Fitting an antibody to a helical turn in a HigA antidote protein

Picture a glycine, the residue with no side chain, in a short loop between two helices rich in arginine and lysine. That is our site, on a HigA-family addiction module antidote protein from an Alphaproteobacteria bacterium.

Here is the target: MAAMTARHETIKPAHPGEHLREDYIPALKRAGVTLSGLARNLRTSRNNLNLILDARRGVSPEMAVKLAAVFPHTTPEFWANMQSNHDLWLARKTVDTSGITAVAVGQQAV

And here is the starting antibody Fv: VH: EVQLVESGGGLVQPGGSLRLSCAASGYSIDDYATHWVRQAPGKGLEWVARVYEGYDDISYNQKFKGRFTLSVDNSKNTAYLQMNSLRAEDTAVYYCARGALDWWGQGTLVTVSS VL: DIQMTQSPSSLSASVGDRVTITCRSSQSLLYSDGNNYLHWYQQKPGKAPKLLIYTASNLQSGVPSRFSGSGSGTDFTLTISSLQPEDFATYFCSQFLQLPWTFGQGTKVEIK

This is the structural model for those sequences.
């Protein structure tokens, strides 16, 4: 196996929970809204919100819509795509494809 | 409806103590920061303290040098300001407010006089 | 501490006049999120302050549209486009960028 380029494996996309914690929670605190208040507004438990902020739980499509409603300069796609990019990066590092064989399939018209 | 009601103000001698209450209704006090802000007669506004109950985060204006203590009783949906070692310059109307000071109570007068 | 300075300290105006109040901070109130953390308040005698404008230019719900806020960085303006009898009050700016929260000294608007 040739040495893998470190480039695509060393560029880790942010987890949306980390982004929320680092870039949005400070503004929320400045507005005087607590994590309990955010959780209630999002119709979720404080525990679920904490797991998301700790990057231990993903942002679902439903949560992405709710987050975009709370932070209106964002879109549901902003949150959902960030989660998807993170999940794909992790899957590329952890999924074994050595037994998977490519199939020659004609290109579909687009 | 959102409402904040202060109580516990009154006349107190210098060196005395007083506990103010801020009873919240129409929302859970856990959901927003609670502040105390004071206004001396004919003077401007001065921020005293802030608590974020869910963050275990209490901040004080250093001007008061530990004489004032903010606390919350969630079971009563009420915040408190314990004021000790009171001085004449502490005479003011004391307001509680929430969030980014977007909702205010009507205030309670504290008079410190011999 | 961020110092907040208002001008003028008082003014007299007639109903229907355009009134402009300025507020200057000792350092920029522009945060990295693009917001200026400055609020404007109205206070009538014997009453608590009432929020008019948040984050420099956003009108609080229930506040008449004759009130507007503008400015960025260190220089901010509250404008009342056509003064009404109920606008006779003292106006404060306040910063919410860093602790301690600080207020301008106030501008008293009196009827001429």

Every structure and outcome we discuss is computed, and nothing has been measured. Numbering runs sequentially along each chain. Binder residues carry VH or VL, and all others, like our glycine, Gly32, belong to the target.

We begin by changing VH tyrosine 32 to arginine, VL phenylalanine 96 to aspartate and VL leucine 97 to serine. The tyrosine rests on Val33, and the other two hydrogen-bond through their backbones to Arg30. Once these swaps are made, the predicted interaction is severely undermined. No reliable pose emerges. Perhaps arginine is a poor partner for a valine on this positively charged surface.

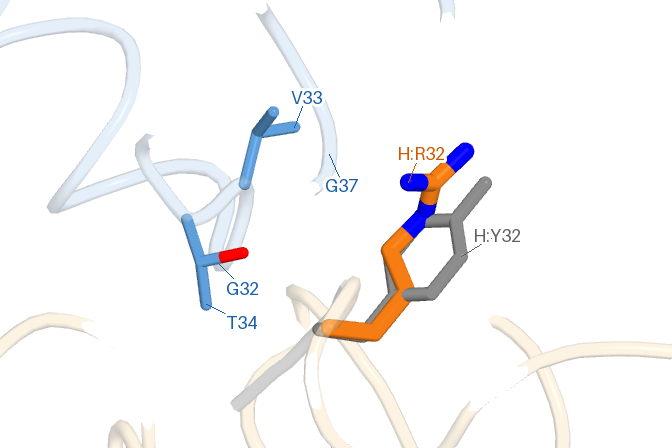
VH tyrosine 32 to arginine near Val33, with the old side chain gray, the new one orange and target residues blue. In every panel, a dashed line is a polar contact in that particular model; only those that persist from model to model count as bonds in the text.

Next comes VH aspartate 31 to serine, in CDR-H1. The aspartate holds Thr34 through its backbone, lies against Gly37 and forms a salt bridge with Arg40. When this swap is applied, binding is expected to strengthen, and we have a new running best. Serine keeps the backbone bonds and hydrogen-bonds to Arg40, which now pairs with VH Asp30. A smaller side chain probably sits more comfortably against the helix.

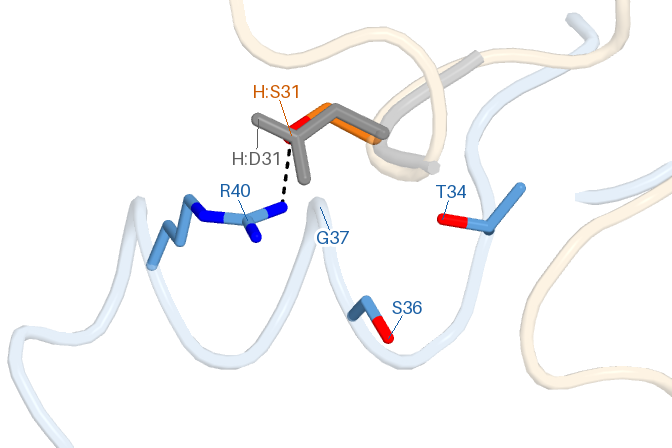
VH aspartate 31 to serine, with Thr34, Gly37 and Arg40.

Now take VH serine 31 to leucine, VH tyrosine 55 to leucine and VL tyrosine 37 to glutamate. The serine bonds to Thr34 and Arg40, the VH tyrosine now has no stable partner, and the VL tyrosine leans on Arg30. This variant gives a predicted loss of affinity. The glutamate gains a salt bridge with Arg30, but VH Leu31 presses against Arg40, which loses both its hydrogen bond and its bridge to VH Asp30. That likely outweighs the gain.

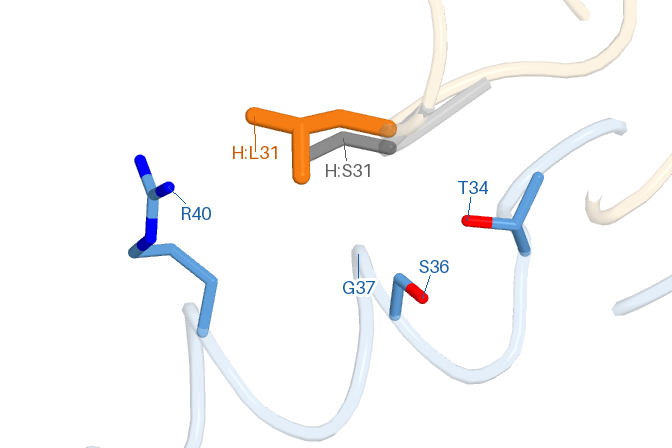
VH serine 31 to leucine beside Thr34, Gly37 and Arg40.

Another step changes VH serine 31 to isoleucine, VH glycine 99 to tryptophan and VH alanine 100 to proline. Beyond the serine's bonds to Thr34 and Arg40, the glycine grazes Ala31 and Gly32, and the alanine rests on Ala31, bonding backbone to backbone. The predicted outcome is a large loss of affinity, with no trustworthy pose. Tryptophan may crowd the turn, and proline has no backbone NH to donate.

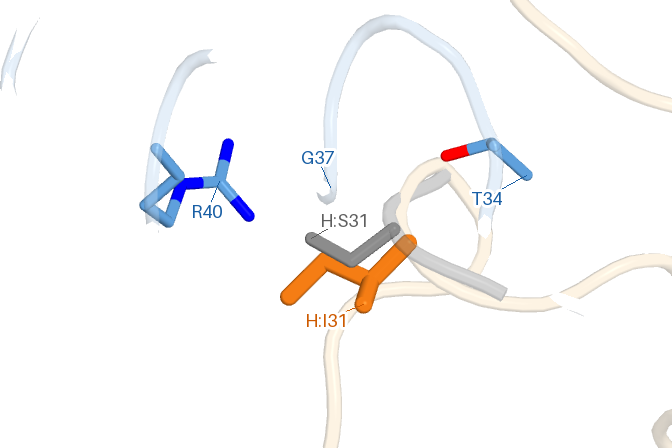
VH serine 31 to isoleucine near Thr34, Gly37 and Arg40.

Consider VH serine 31 to asparagine, VH glutamate 53 to tyrosine and VL tyrosine 37 to phenylalanine. The old residues respectively bond to Thr34 and Arg40, brush Thr34 and Leu35, and lean on Arg30. Computed binding is greatly weakened relative to the running best. The complex is too uncertain to read, though extra bulk on both sides of Thr34 is a plausible cause.

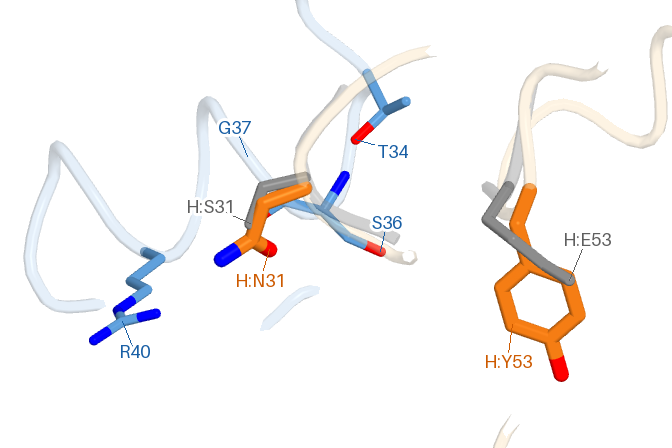
VH serine 31 to asparagine and VH glutamate 53 to tyrosine, around Thr34, Ser36 and Arg40.

We move to VH aspartate 57 to glutamine, VH glycine 99 to tyrosine and VL phenylalanine 96 to threonine. The aspartate pairs with Lys29, the glycine skims the turn, and the phenylalanine's backbone holds Arg30. Once these are made, the modelled interaction is badly undermined. No dependable pose remains, and a ring replacing the glycine is again a suspect.

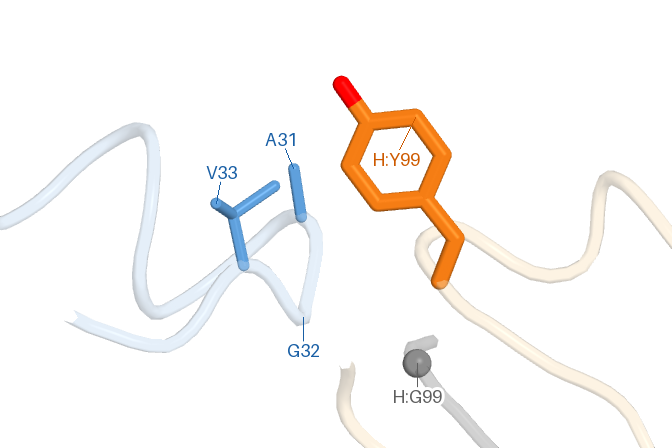
VH glycine 99 to tyrosine near Ala31, Gly32 and Val33.

Then come VH serine 31 to aspartate, VH tyrosine 52 to asparagine and VH glutamate 53 to aspartate. The serine holds Thr34 and Arg40, and the glutamate brushes Thr34 and Leu35. The tyrosine covers Lys29, Gly32 and Thr34 and bonds to the Lys29 backbone. When these are applied, binding is expected to weaken. VH Asp53 bonds to Leu35 and pairs with Arg46, but the asparagine touches only Lys29, and VH Asp31 takes Arg40 from VH Asp30. Lost cover and the undoing of our earlier gain probably both count.

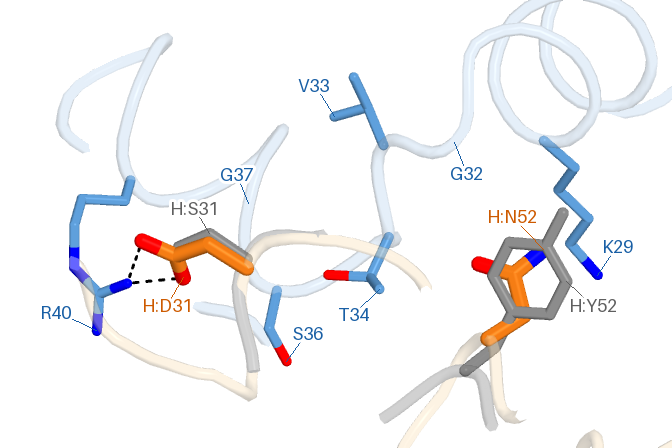
VH serine 31 to aspartate and VH tyrosine 52 to asparagine, with Lys29, Gly32, Thr34 and Arg40.

Now try VH tyrosine 55 to leucine, VL tyrosine 37 to glutamate and VL leucine 97 to histidine. The first has no stable partner, the second leans on Arg30, and the third only grazes it. This variant gives roughly equal predicted affinity, so the running best stands. The glutamate pairs with Arg30, while the other two make no lasting contact. Two of these swaps appeared in the third step, which points to VH Leu31 as the trouble there.

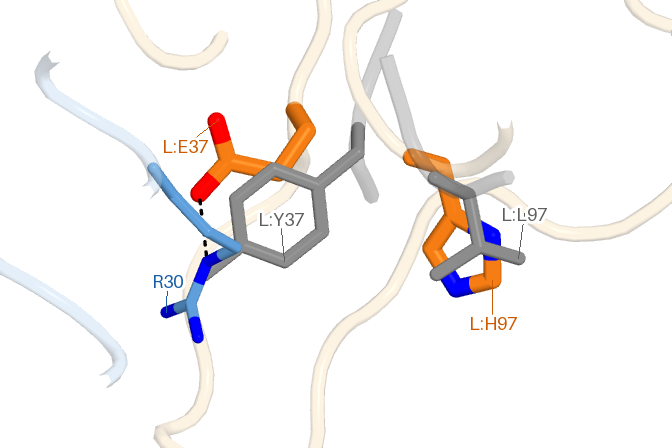
VL tyrosine 37 to glutamate and VL leucine 97 to histidine, beside Arg30.

The next step combines VH tyrosine 32 to threonine, VH glycine 99 to histidine and VL tyrosine 31 to glutamate. These residues rest on Val33, skim the turn and lean on Arg30, respectively. The predicted outcome is a steep loss of affinity, without a credible pose. Removing two rings while filling the glycine's space may spoil the fit.

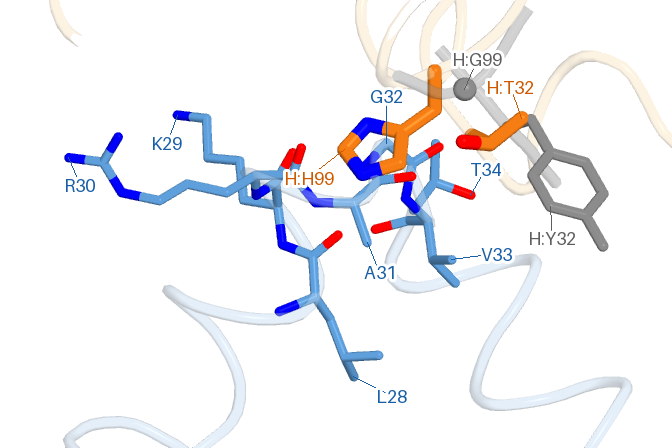
VH tyrosine 32 to threonine and VH glycine 99 to histidine, laid onto the earlier pose near Ala31, Gly32 and Val33.

Take VH tyrosine 52 to serine, VH tyrosine 55 to phenylalanine and VH glycine 99 to lysine. The first spans Lys29, Gly32 and Thr34, the second has no firm contact, and the glycine skims the turn. Modelled binding is far weaker than in the running best, and the pose is unreliable. Every replacement of this glycine has gone this way, suggesting a tight space, though none came alone.

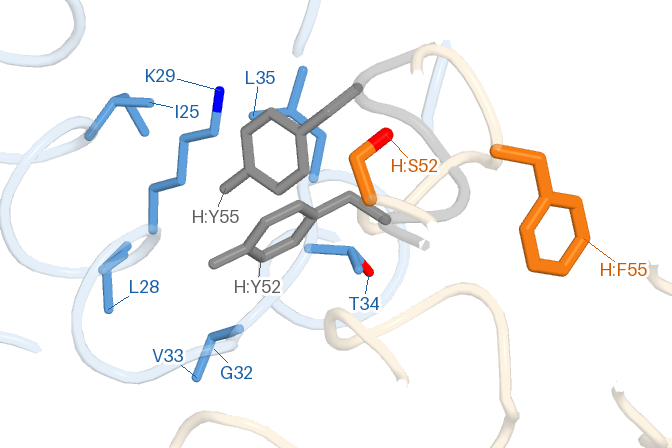
VH tyrosine 52 to serine and VH tyrosine 55 to phenylalanine, laid onto the earlier pose near Lys29, Gly32, Thr34 and Leu35.

We turn to VH glutamate 53 to asparagine, VH alanine 100 to phenylalanine and VL tyrosine 37 to aspartate. The glutamate brushes Thr34 and Leu35, the alanine bonds to Ala31, and the tyrosine leans on Arg30. Once these are made, the predicted interaction is undermined. The asparagine stays marginal, and the aspartate trades packing for a salt bridge. The phenylalanine touches Ala31 but loses the backbone bond, perhaps because its bulk displaces CDR-H3.

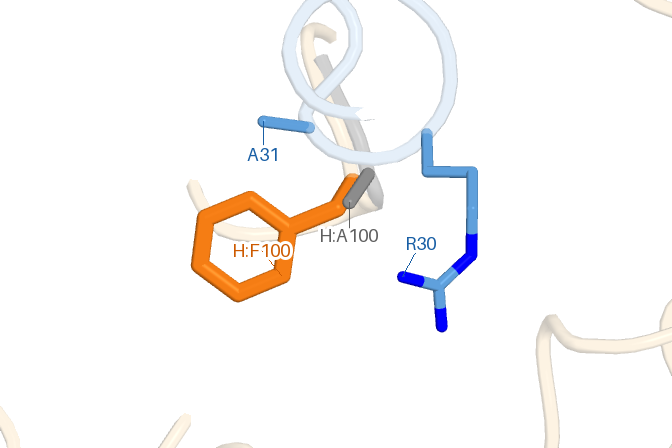
VH alanine 100 to phenylalanine beside Arg30 and Ala31.

What about VH tyrosine 55 to arginine, VL tyrosine 37 to arginine and VL leucine 97 to arginine? The first has no stable partner, the second leans on Arg30, and the third grazes it. When these are applied, binding is expected to remain about unchanged, and we keep the running best. Of the three arginines, only VL Arg37 stays close to the target, facing the like charge of Arg30. New hydrogen bonds from VH Glu53 to Ser36 and VL Tyr31 to Arg30 may compensate.

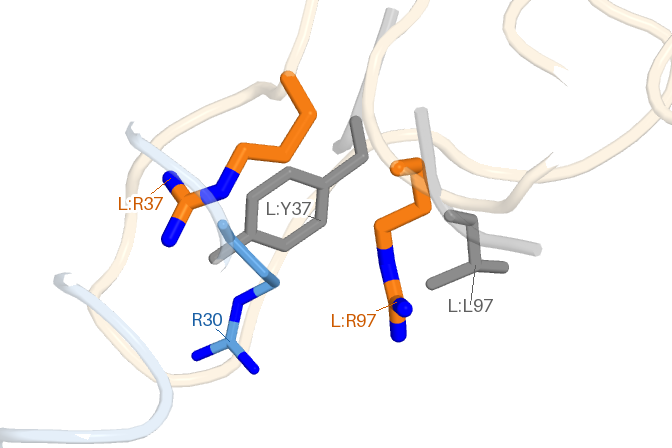
VL tyrosine 37 to arginine and VL leucine 97 to arginine, beside Arg30.

Next are VH serine 28 to glutamine, VH tyrosine 52 to leucine and VH tyrosine 55 to tryptophan. The serine grazes Arg40, the first tyrosine covers Lys29, Gly32 and Thr34, and the second holds nothing steadily. This variant comes out about level in predicted affinity and is set aside. The glutamine meets Arg40, and the tryptophan spreads over Ile25, Lys29, Thr34, Leu35 and Leu53, bonding to the Val33 backbone. But the leucine gives up Thr34 and the Lys29 hydrogen bond, and VH Tyr32 leaves Val33, so gains and losses seem to cancel.

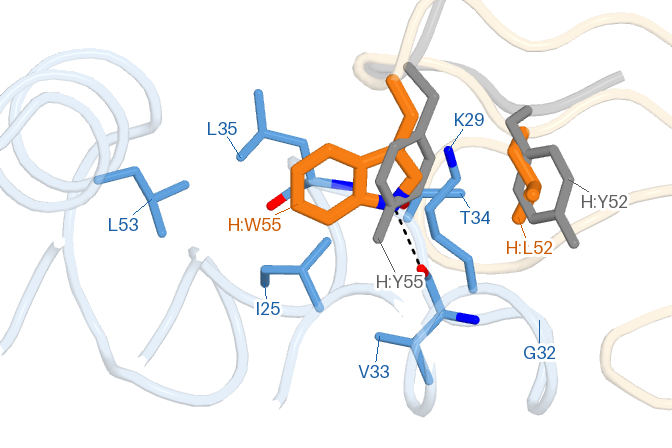
VH tyrosine 52 to leucine and VH tyrosine 55 to tryptophan, with Ile25, Lys29, Thr34, Leu35 and Leu53.

Now consider VH alanine 33 to isoleucine, VL aspartate 33 to asparagine and VL phenylalanine 96 to tyrosine. The alanine sits on Gly32, bonding backbone to backbone, the aspartate has no stable partner, and the phenylalanine's backbone holds Arg30. The predicted outcome is a gain of affinity, and all three carry forward. The isoleucine keeps the Gly32 contacts, the asparagine remains unengaged, and the tyrosine adds packing against Arg30. VH Tyr52 leaves Gly32 and bonds to the Leu35 backbone, while VH Glu53 bonds to Ser36. The fit seems snugger, but we cannot credit any one swap.

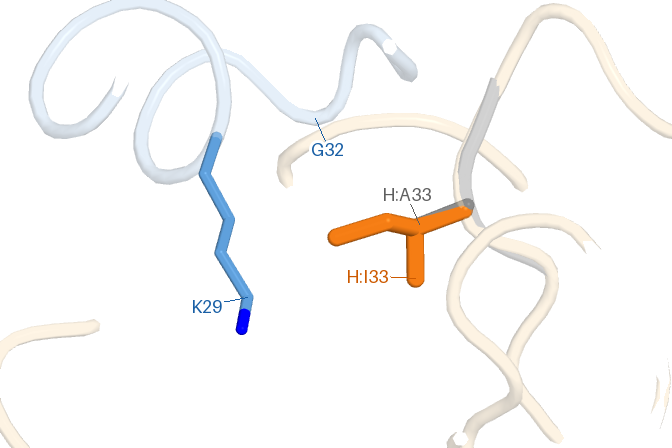
VH alanine 33 to isoleucine near Lys29 and Gly32.

Then we have VH serine 28 to alanine, where the serine now rests against Arg40. Computed binding is essentially unchanged relative to the running best, which we keep. Alanine makes the same contact, so the hydroxyl looks dispensable. The bridge from VH Asp57 to Lys29 disappears at no evident cost.

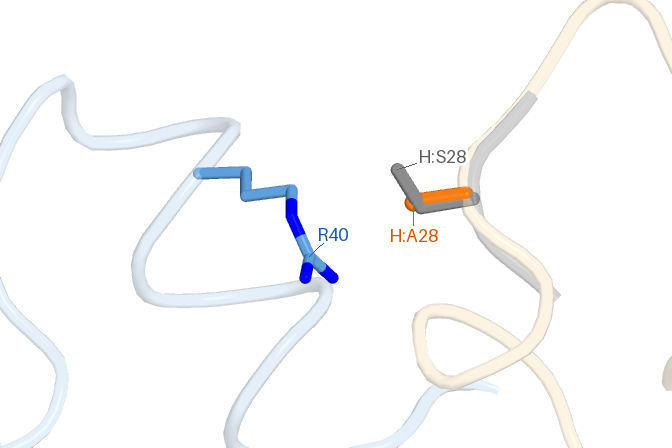
VH serine 28 to alanine beside Arg40.

Take VH glutamate 53 to tyrosine, VL tyrosine 37 to phenylalanine and VL leucine 97 to isoleucine. The glutamate now touches Thr34, hydrogen-bonds to Leu35 and Ser36 and pairs with Arg46, while both VL residues contact Arg30. Once these are made, the predicted interaction is severely undermined, leaving no convincing pose. Losing the glutamate's network is the likeliest cause, though the same phenylalanine accompanied this tyrosine before.

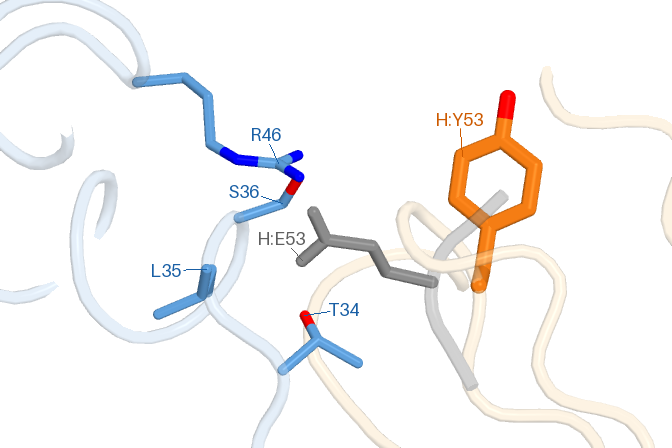
VH glutamate 53 to tyrosine, with Thr34, Leu35, Ser36 and Arg46.

Another step brings VH serine 31 to proline, VH glutamate 53 to arginine and VL leucine 97 to phenylalanine. The serine holds Thr34 and Arg40, the glutamate holds Ser36 and Arg46, and the leucine's backbone holds Arg30. When these are applied, binding is expected to weaken sharply. The pose is uncertain, but proline could distort CDR-H1, and arginine would likely repel Arg46.

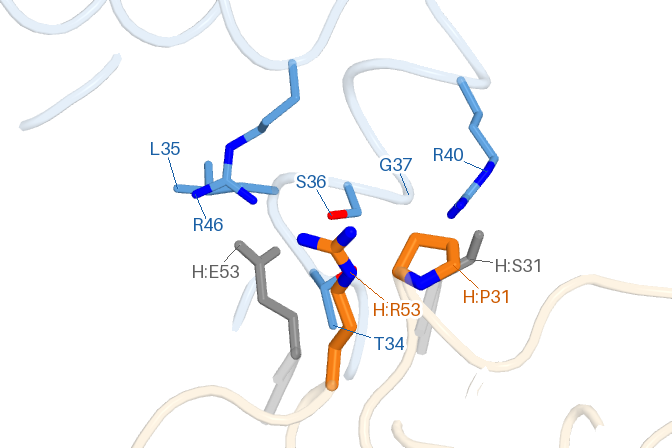
VH glutamate 53 to arginine and VH serine 31 to proline, laid onto the earlier pose near Thr34, Ser36, Arg40 and Arg46.

Now come VH serine 28 to alanine, VH tyrosine 55 to proline and VL tyrosine 31 to phenylalanine. The serine rests on Arg40, the VH tyrosine lacks a stable partner, and the VL tyrosine leans on Arg30. This variant gives a predicted gain of affinity and becomes the running best. The alanine keeps Arg40, the proline has no lasting contact, the phenylalanine only grazes Arg30, and the Lys29 salt bridge goes. These contacts do not explain the gain. The alanine alone changed little, so perhaps proline stiffens CDR-H2 helpfully.

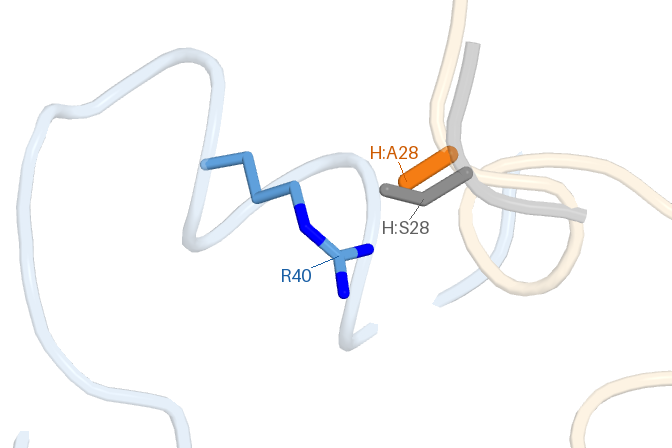
VH serine 28 to alanine next to Arg40.

That design is the best overall, with a confidently modelled interface and predicted binding far better than at the start. It carries VH Ala28, Ser31, Ile33 and Pro55, with VL Phe31, Asn33 and Tyr96.

Here is its sequence: VH: EVQLVESGGGLVQPGGSLRLSCAASGYAIDSYITHWVRQAPGKGLEWVARVYEGPDDISYNQKFKGRFTLSVDNSKNTAYLQMNSLRAEDTAVYYCARGALDWWGQGTLVTVSS VL: DIQMTQSPSSLSASVGDRVTITCRSSQSLLFSNGNNYLHWYQQKPGKAPKLLIYTASNLQSGVPSRFSGSGSGTDFTLTISSLQPEDFATYFCSQYLQLPWTFGQGTKVEIK

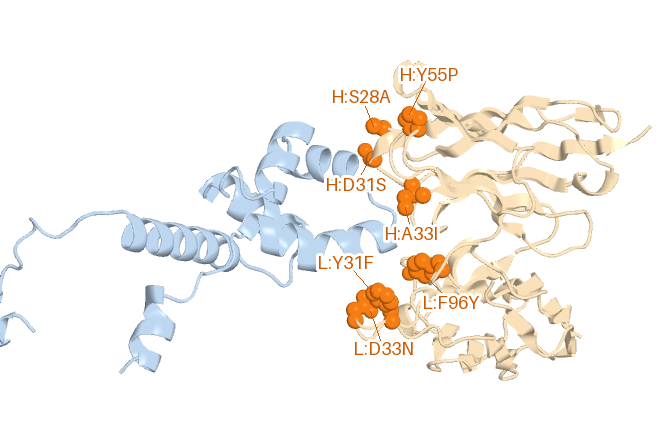
The whole final complex, target pale blue and binder pale orange, with side chains that differ from the start as orange spheres.

So what does this target want? The predictions favor a backbone grip on Gly32 and Thr34 from CDR-H1. The clearest lesson is a small, polar serine at VH 31, with VH Asp30 pairing with Arg40. Resting on combined swaps, and so less certain, are preferences for tyrosine at VH 32 over Val33, isoleucine at VH 33 over Gly32, a large side chain at VH 52 over Lys29, and glutamate at VH 53 for Ser36 and Arg46. Arg30 is well served by tyrosine at VL 96 and backbone bonds from VL 96 and 97, while VL 37 and VH 55 tolerate varied side chains.

The predictions argue against enlarging VH Ser31, Gly99 or Ala100, and against a ring or a positive charge at VH 53. And although this site is positively charged, they give no reason to expect that simply adding salt bridges will help.